Interviewer: The target is the sterile alpha motif domain-containing DNA processing protein A from Streptococcus: MDNFDIYKLKTAGLTNQQVINVLEYAEIREKELSVKDMAVVSECRNPALFIEKYLQLDDDLLRQEFEKFPSFSILEDVYPWDLSEIYNPPVLLFIKVIWIC

The starting nanobody, numbered sequentially like the target, is: QVQLVESGGGSVQAGGSLRLSCAASGRTDRRLPMAWFRQAPGKERENVAVIAAFTEITYYAESVKGRFTISRDNAKNTVYLQMNSLKPEDTAVYYCAAFDRGGRRHITAENAAYWGQGTQVTVSS

All structures and binding effects here are computed, not measured.

The first candidate changes the nanobody's Pro33 to Asp and His106 to Phe. Pro33 grazes target Glu27, and His106 rests on target Glu30. Which way does predicted binding move?

Designer: Sharply downward, with no reliable pose. Asp33 may be repelled by Glu27, but either substitution could be responsible.

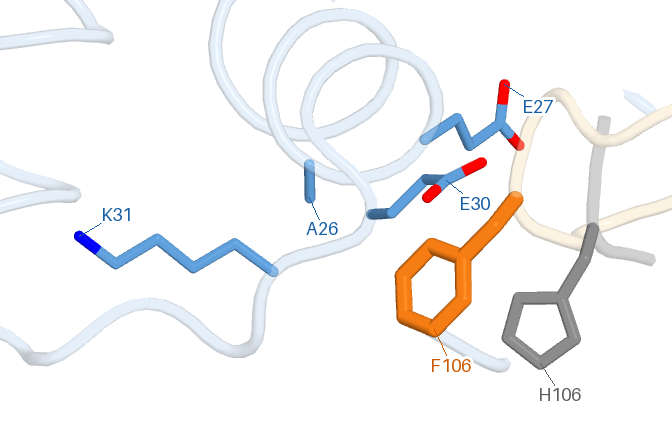
His106 to Phe near target Glu27 and Glu30, with the old side chain gray, the new orange and target residues blue. Each close-up shows one of several predicted models, with close polar atoms joined by dashes; the description keeps to bonds found in a majority of the models.

Interviewer: Next come Phe54 to Leu and Tyr59 to Arg, in CDR2. Phe54 contacts target Glu24, Ile74, Leu75 and Ser84; Tyr59 lies against target Arg29. Is modelled binding stronger or weaker?

Designer: Stronger, so this becomes the parent. Leu54 keeps a backbone hydrogen bond to Glu24 and nestles against Ile20 and Ile74. Arg59 hydrogen-bonds to Ile28's backbone and forms a salt bridge with Glu30. Either could help.

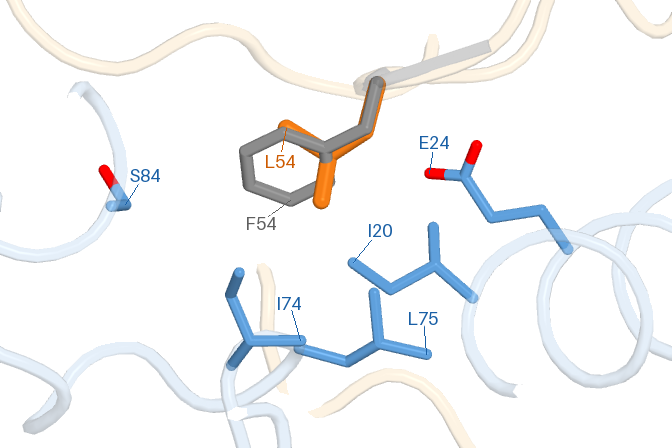
Phe54 to Leu among target Ile20, Glu24, Ile74 and Leu75.

Interviewer: Ala52 sits against target Glu24 and Ile28, and Thr55 hydrogen-bonds to Glu24. Do Ala52 to Lys and Thr55 to Asn improve predicted recognition?

Designer: No, it worsens greatly, leaving no dependable pose. Lysine may be too long for that space, and asparagine may disturb the hydrogen bonding.

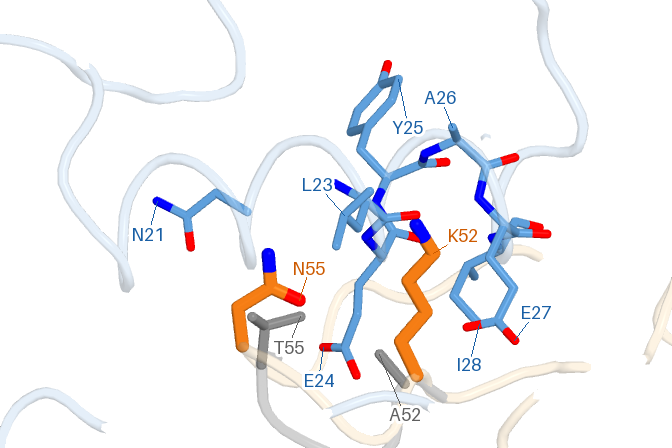
Ala52 to Lys and Thr55 to Asn, overlaid on the parent's pose near target Glu24 and Ile28.

Interviewer: In CDR3, Arg101 hydrogen-bonds to target Ile74's backbone and touches Leu75, while Ile107's backbone bonds to Glu30. Where do Arg101 to Ile and Ile107 to Thr push computed binding?

Designer: Downward. Ile101 keeps only the Leu75 contact, and Thr107 merely brushes Ile28 and Glu30. Both hydrogen bonds disappear, which may explain the drop.

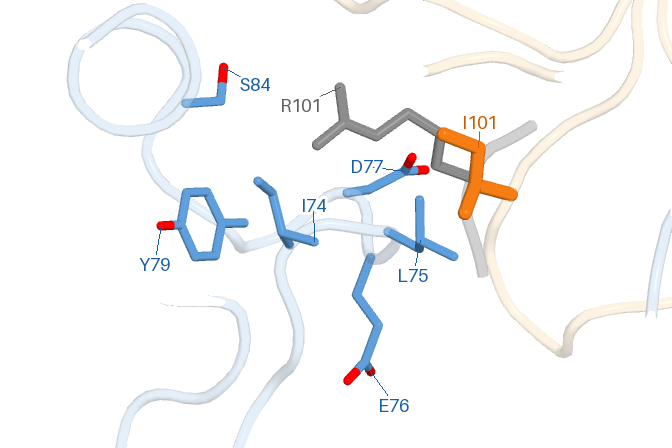
Arg101 to Ile near target Ile74 and Leu75.

Interviewer: In CDR1, Asp29 and Arg30 touch target Trp81, and Arg30 pairs with Asp77. With Asp29 to Ser and Arg30 to Ser, is predicted binding stronger or weaker?

Designer: About equal, so the parent stays. Both serines still reach Trp81, as does the nanobody's Arg101. The lost salt bridge seems dispensable.

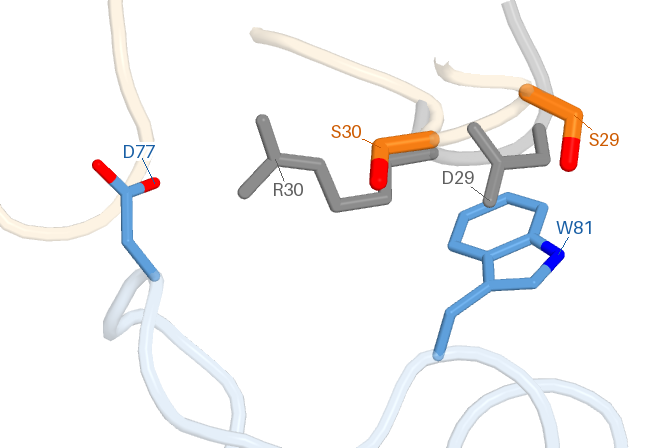
Asp29 to Ser and Arg30 to Ser beside target Asp77 and Trp81.

Interviewer: Do Arg101 to Gln and Gly103 to Tyr improve modelled recognition? Arg101 meets target Ile74 and Leu75; Gly103 has no consistent partner.

Designer: No, it worsens. Tyr103 gains a backbone hydrogen bond to Glu27 and touches Leu75, but Gln101 only skims Leu75 and Asp77. Perhaps the gains fail to offset the looser contact at 101.

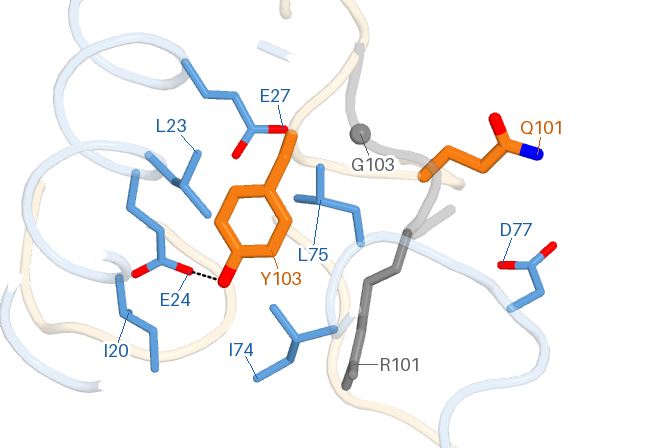
Arg101 to Gln and Gly103 to Tyr near target Glu27, Leu75 and Asp77.

Interviewer: Now Asp29 to Ser joins Arg104 to Leu. Asp29 touches target Trp81, while Arg104 has no lasting contact. Which way does predicted binding go?

Designer: Far downward, without a trustworthy pose. Ser29 is tolerated alongside Ser30, so suspicion falls on Leu104, though the contacts offer no explanation.

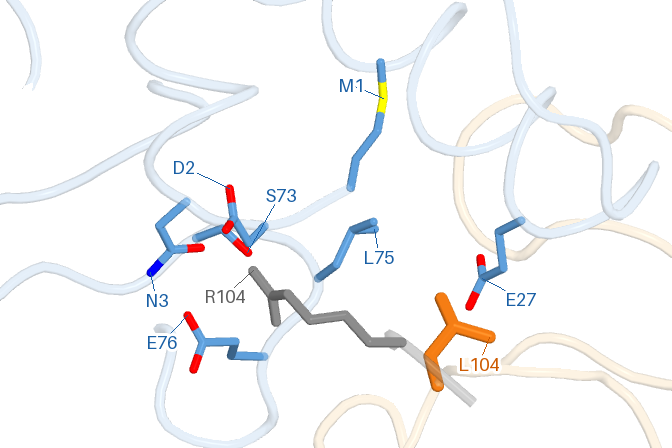
Arg104 to Leu, overlaid on the parent's pose near target Met1, Leu75 and Glu76.

Interviewer: Leu54 lies against target Ile20, Glu24 and Ile74. With Leu54 to Phe and, at the partnerless position, Arg104 to Ser, is computed binding stronger or weaker?

Designer: Much weaker, and the pose is uncertain. Phe54 is compatible with the starting pose, which again points to Arg104. It might support the loop's shape or complement the acidic target from a distance.

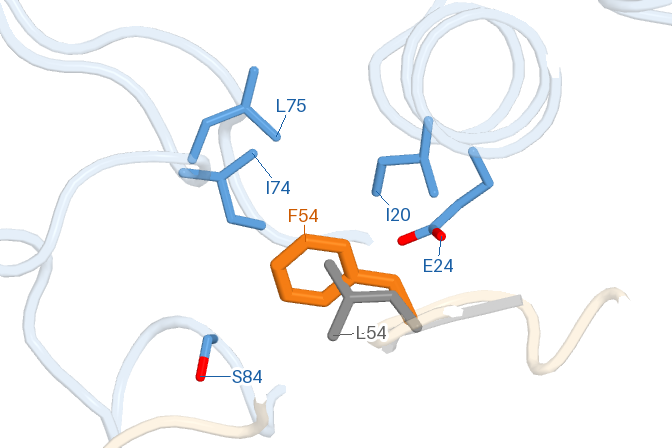
Leu54 to Phe among target Ile20, Glu24, Ile74 and Leu75.

Interviewer: Do Pro33 to Trp and Leu54 to Met improve predicted recognition? Pro33 only brushes target Glu27; Leu54 meets Ile20, Glu24 and Ile74.

Designer: No, it worsens considerably. Met54 keeps leucine's contacts, and Trp33 presses on Glu24, Glu27 and Ile28. But the nanobody's Ala52 loses Ile28, while Thr58 and Arg59 lose target Arg29. The bulky ring may pry CDR2 away.

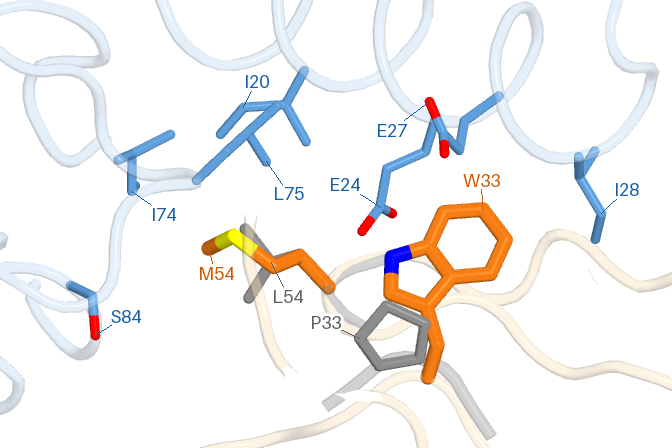
Pro33 to Trp and Leu54 to Met near target Glu24, Ile28 and Ile74.

Interviewer: Asp29 touches target Trp81, and Gly102 shares a backbone hydrogen bond with Leu75. Where do Asp29 to Glu and Gly102 to Arg send modelled binding?

Designer: It stays about level. Glu29 keeps Trp81, while Arg102 trades the backbone bond for a salt bridge with Asp77, possibly an even exchange.

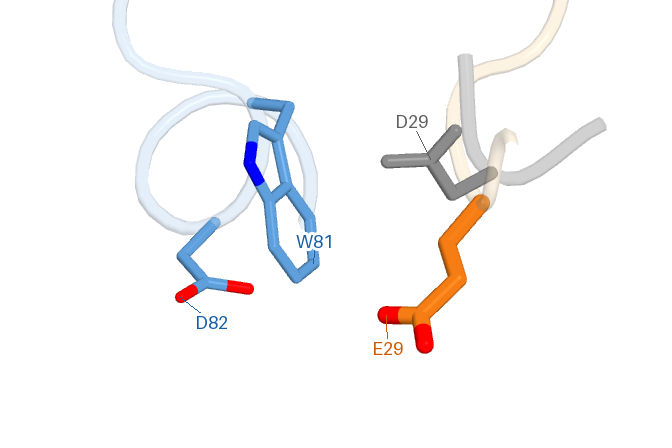
Asp29 to Glu beside target Trp81 and Asp82.

Interviewer: Consider Asp29 to Gln and Ile107 to Phe, whose old residues touch target Trp81 and bond to Glu30, respectively. Is predicted binding stronger or weaker?

Designer: Stronger, and both carry forward into the new parent. Gln29 adds a backbone hydrogen bond to Trp81. Phe107 keeps the Glu30 bond and spreads over Glu27 and Ile28, plausibly burying more of the helix. Their contributions cannot be separated.

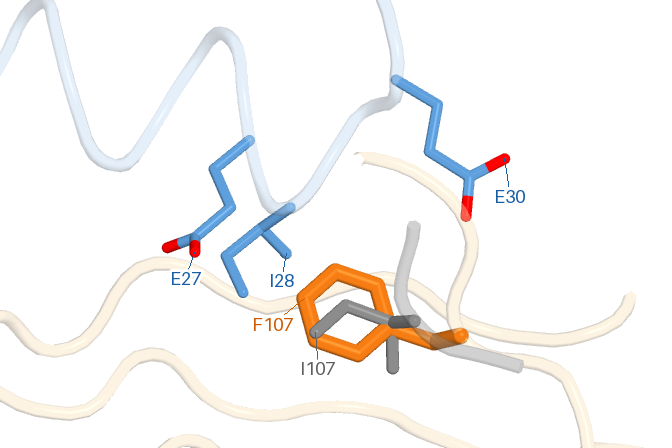
Ile107 to Phe beside target Glu27, Ile28 and Glu30.

Interviewer: Arg59 contacts target Ile28 and Arg29 and pairs with Glu30; Arg105 pairs with Glu32. Do Arg59 to Glu and Arg105 to Lys improve computed recognition?

Designer: No, it is essentially unaffected. Lys105 only grazes Glu30, and Glu59 forms a salt bridge with target Arg29. With both charges nearby, position 59 apparently accepts either sign.

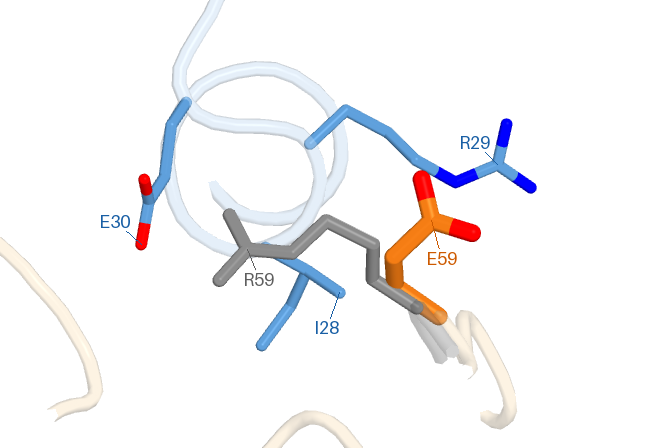
Arg59 to Glu beside target Ile28, Arg29 and Glu30.

Interviewer: In this parent, Leu54 meets target Ile20, Glu24, Ile74 and Leu75, and His106 hydrogen-bonds to Glu30. Which way do Leu54 to Phe and His106 to Arg push predicted binding?

Designer: Neither way, appreciably. Phe54 exchanges Ile20 for Ser84, and Arg106 hardly reaches Glu30. The patch seems to accept either hydrophobic residue, strengthening the suspicion that losing Arg104 causes the earlier collapse with Phe54.

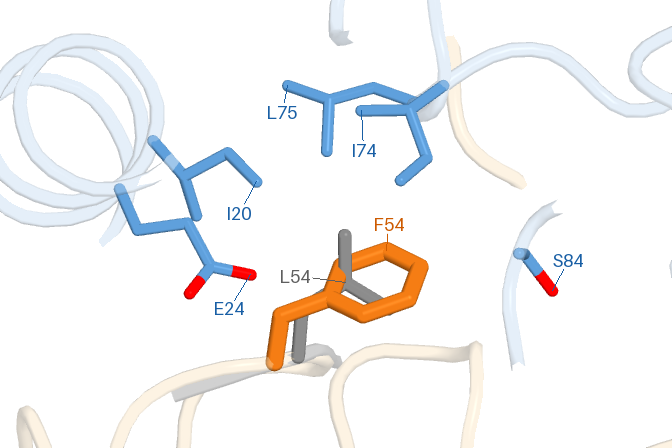
Leu54 to Phe among target Ile20, Ile74, Leu75 and Ser84.

Interviewer: Ile51 skims target Ile28, and Ala52 sits against Glu24 and Ile28. With Ile51 to Val and Ala52 to Phe, is modelled binding stronger or weaker?

Designer: Far weaker, with no credible pose. Both large replacements for Ala52 accompany a collapse, suggesting too little room against the helix, though neither comes alone.

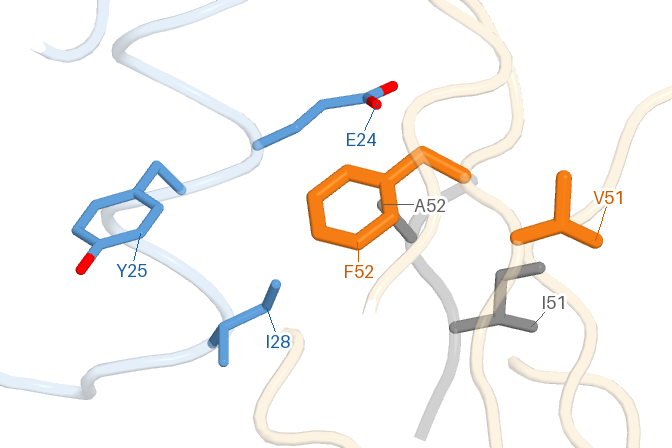
Ile51 to Val and Ala52 to Phe near target Glu24, Tyr25 and Ile28.

Interviewer: Arg101 now pairs with target Glu27 and touches Leu75, while Arg105 pairs with Glu32. Do Arg101 to Lys and Arg105 to Lys improve predicted recognition?

Designer: No, it holds steady. Lys101 retains Leu75, and Lys105 brushes Glu27 and Glu30. Both salt bridges vanish, so they probably contribute little.

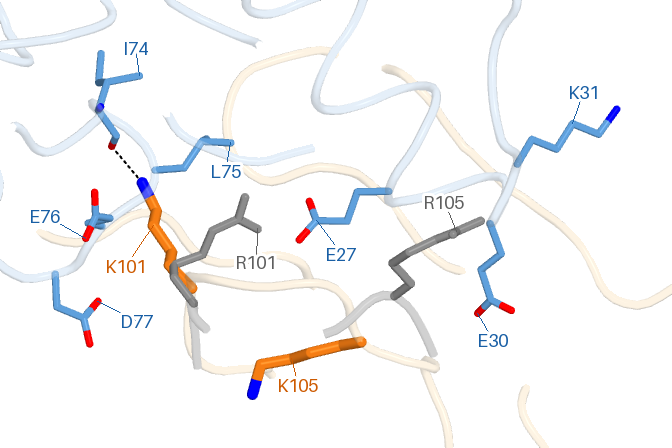
Arg101 to Lys and Arg105 to Lys near target Glu27, Glu30 and Leu75.

Interviewer: Arg30 pairs with target Asp77, and Leu32 has no regular partner. Where do Arg30 to Ser and Leu32 to Gly take computed binding?

Designer: Nowhere much. Ser30 grazes Trp81, Gly32 stays unengaged, and the nanobody's Arg31 loses its salt bridge with Glu85. Fresh contacts elsewhere, including Phe107 against target Glu30, may compensate.

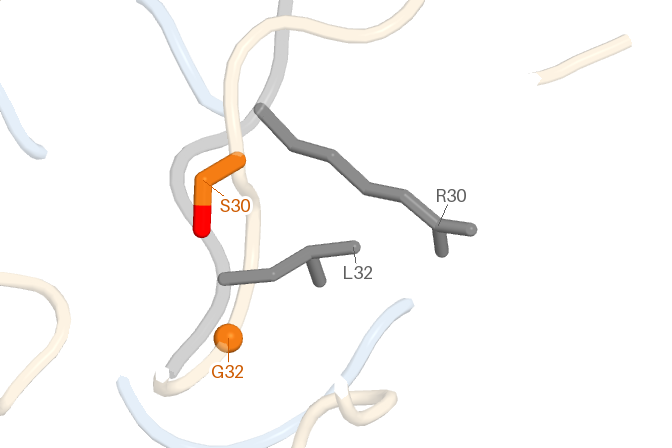
Arg30 to Ser and Leu32 to Gly, with the parent overlaid on the new pose and no target residue close enough to draw.

Interviewer: With Arg30 to Lys and Arg59 to Gln, is predicted binding stronger or weaker? The arginines pair with target Asp77 and Glu30, respectively.

Designer: About the same. Lys30 hydrogen-bonds to the backbones of Asp77 and Tyr79, and Gln59 touches only target Arg29. Again, neither salt bridge looks essential.

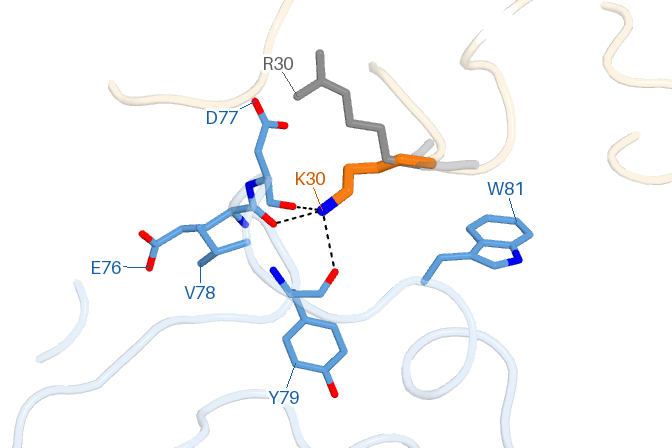
Arg30 to Lys near target Asp77, Tyr79 and Trp81.

Interviewer: Do Leu32 to Tyr and Arg101 to Leu improve modelled recognition? Leu32 lacks a steady contact, while Arg101 meets target Glu27 and Leu75.

Designer: Yes, it improves, and both are kept. Tyr32 brushes Asp77, and Leu101 rests against Glu27. The nanobody's Gln29 gains Asp77, and its Arg30 hydrogen-bonds to Leu75's backbone, so CDR1 may settle more snugly. Position 101 evidently need not be charged, although the contacts do not establish why leucine fares better than isoleucine or glutamine, which come with different parents and partners.

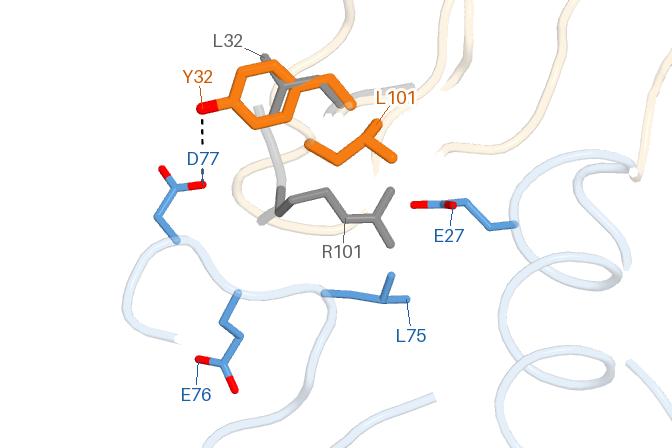
Leu32 to Tyr and Arg101 to Leu near target Glu27, Leu75 and Asp77.

Interviewer: Which design is best overall?

Designer: That last candidate, carrying Gln29, Tyr32, Leu54, Arg59, Leu101 and Phe107. It is predicted to bind far better than the start, with a confident interface: QVQLVESGGGSVQAGGSLRLSCAASGRTQRRYPMAWFRQAPGKERENVAVIAALTEITRYAESVKGRFTISRDNAKNTVYLQMNSLKPEDTAVYYCAAFDLGGRRHFTAENAAYWGQGTQVTVSS

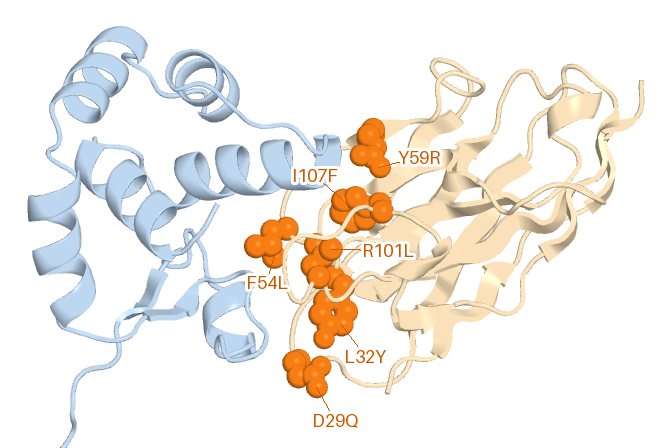
The final complex, with the target pale blue, the nanobody pale orange and changed side chains as orange spheres.

Interviewer: What does this target want from a binder?

Designer: The predictions favor CDR2 fitting closely against the helix bearing target Glu24 and Ile28. That means a small residue at 52, Thr55 and the backbone of 53 to 55 hydrogen-bonding to Glu24, and hydrophobic Val50 and Ile57 covering Ile28. Leucine or phenylalanine at 54 suits the patch around target Ile74 and Leu75.

In CDR3, the favored design sets Phe107 over target Glu27 and Ile28, with Leu101 against Glu27. CDR1 reaches target Asp77, Trp81 and Glu85, but individual salt bridges there, and from 59 or 105, appear negotiable.

The predictions argue against enlarging Ala52, putting aspartate or tryptophan at 33, or replacing Arg104 despite its lack of steady contact. Each warning rests on paired substitutions, so it remains an inference.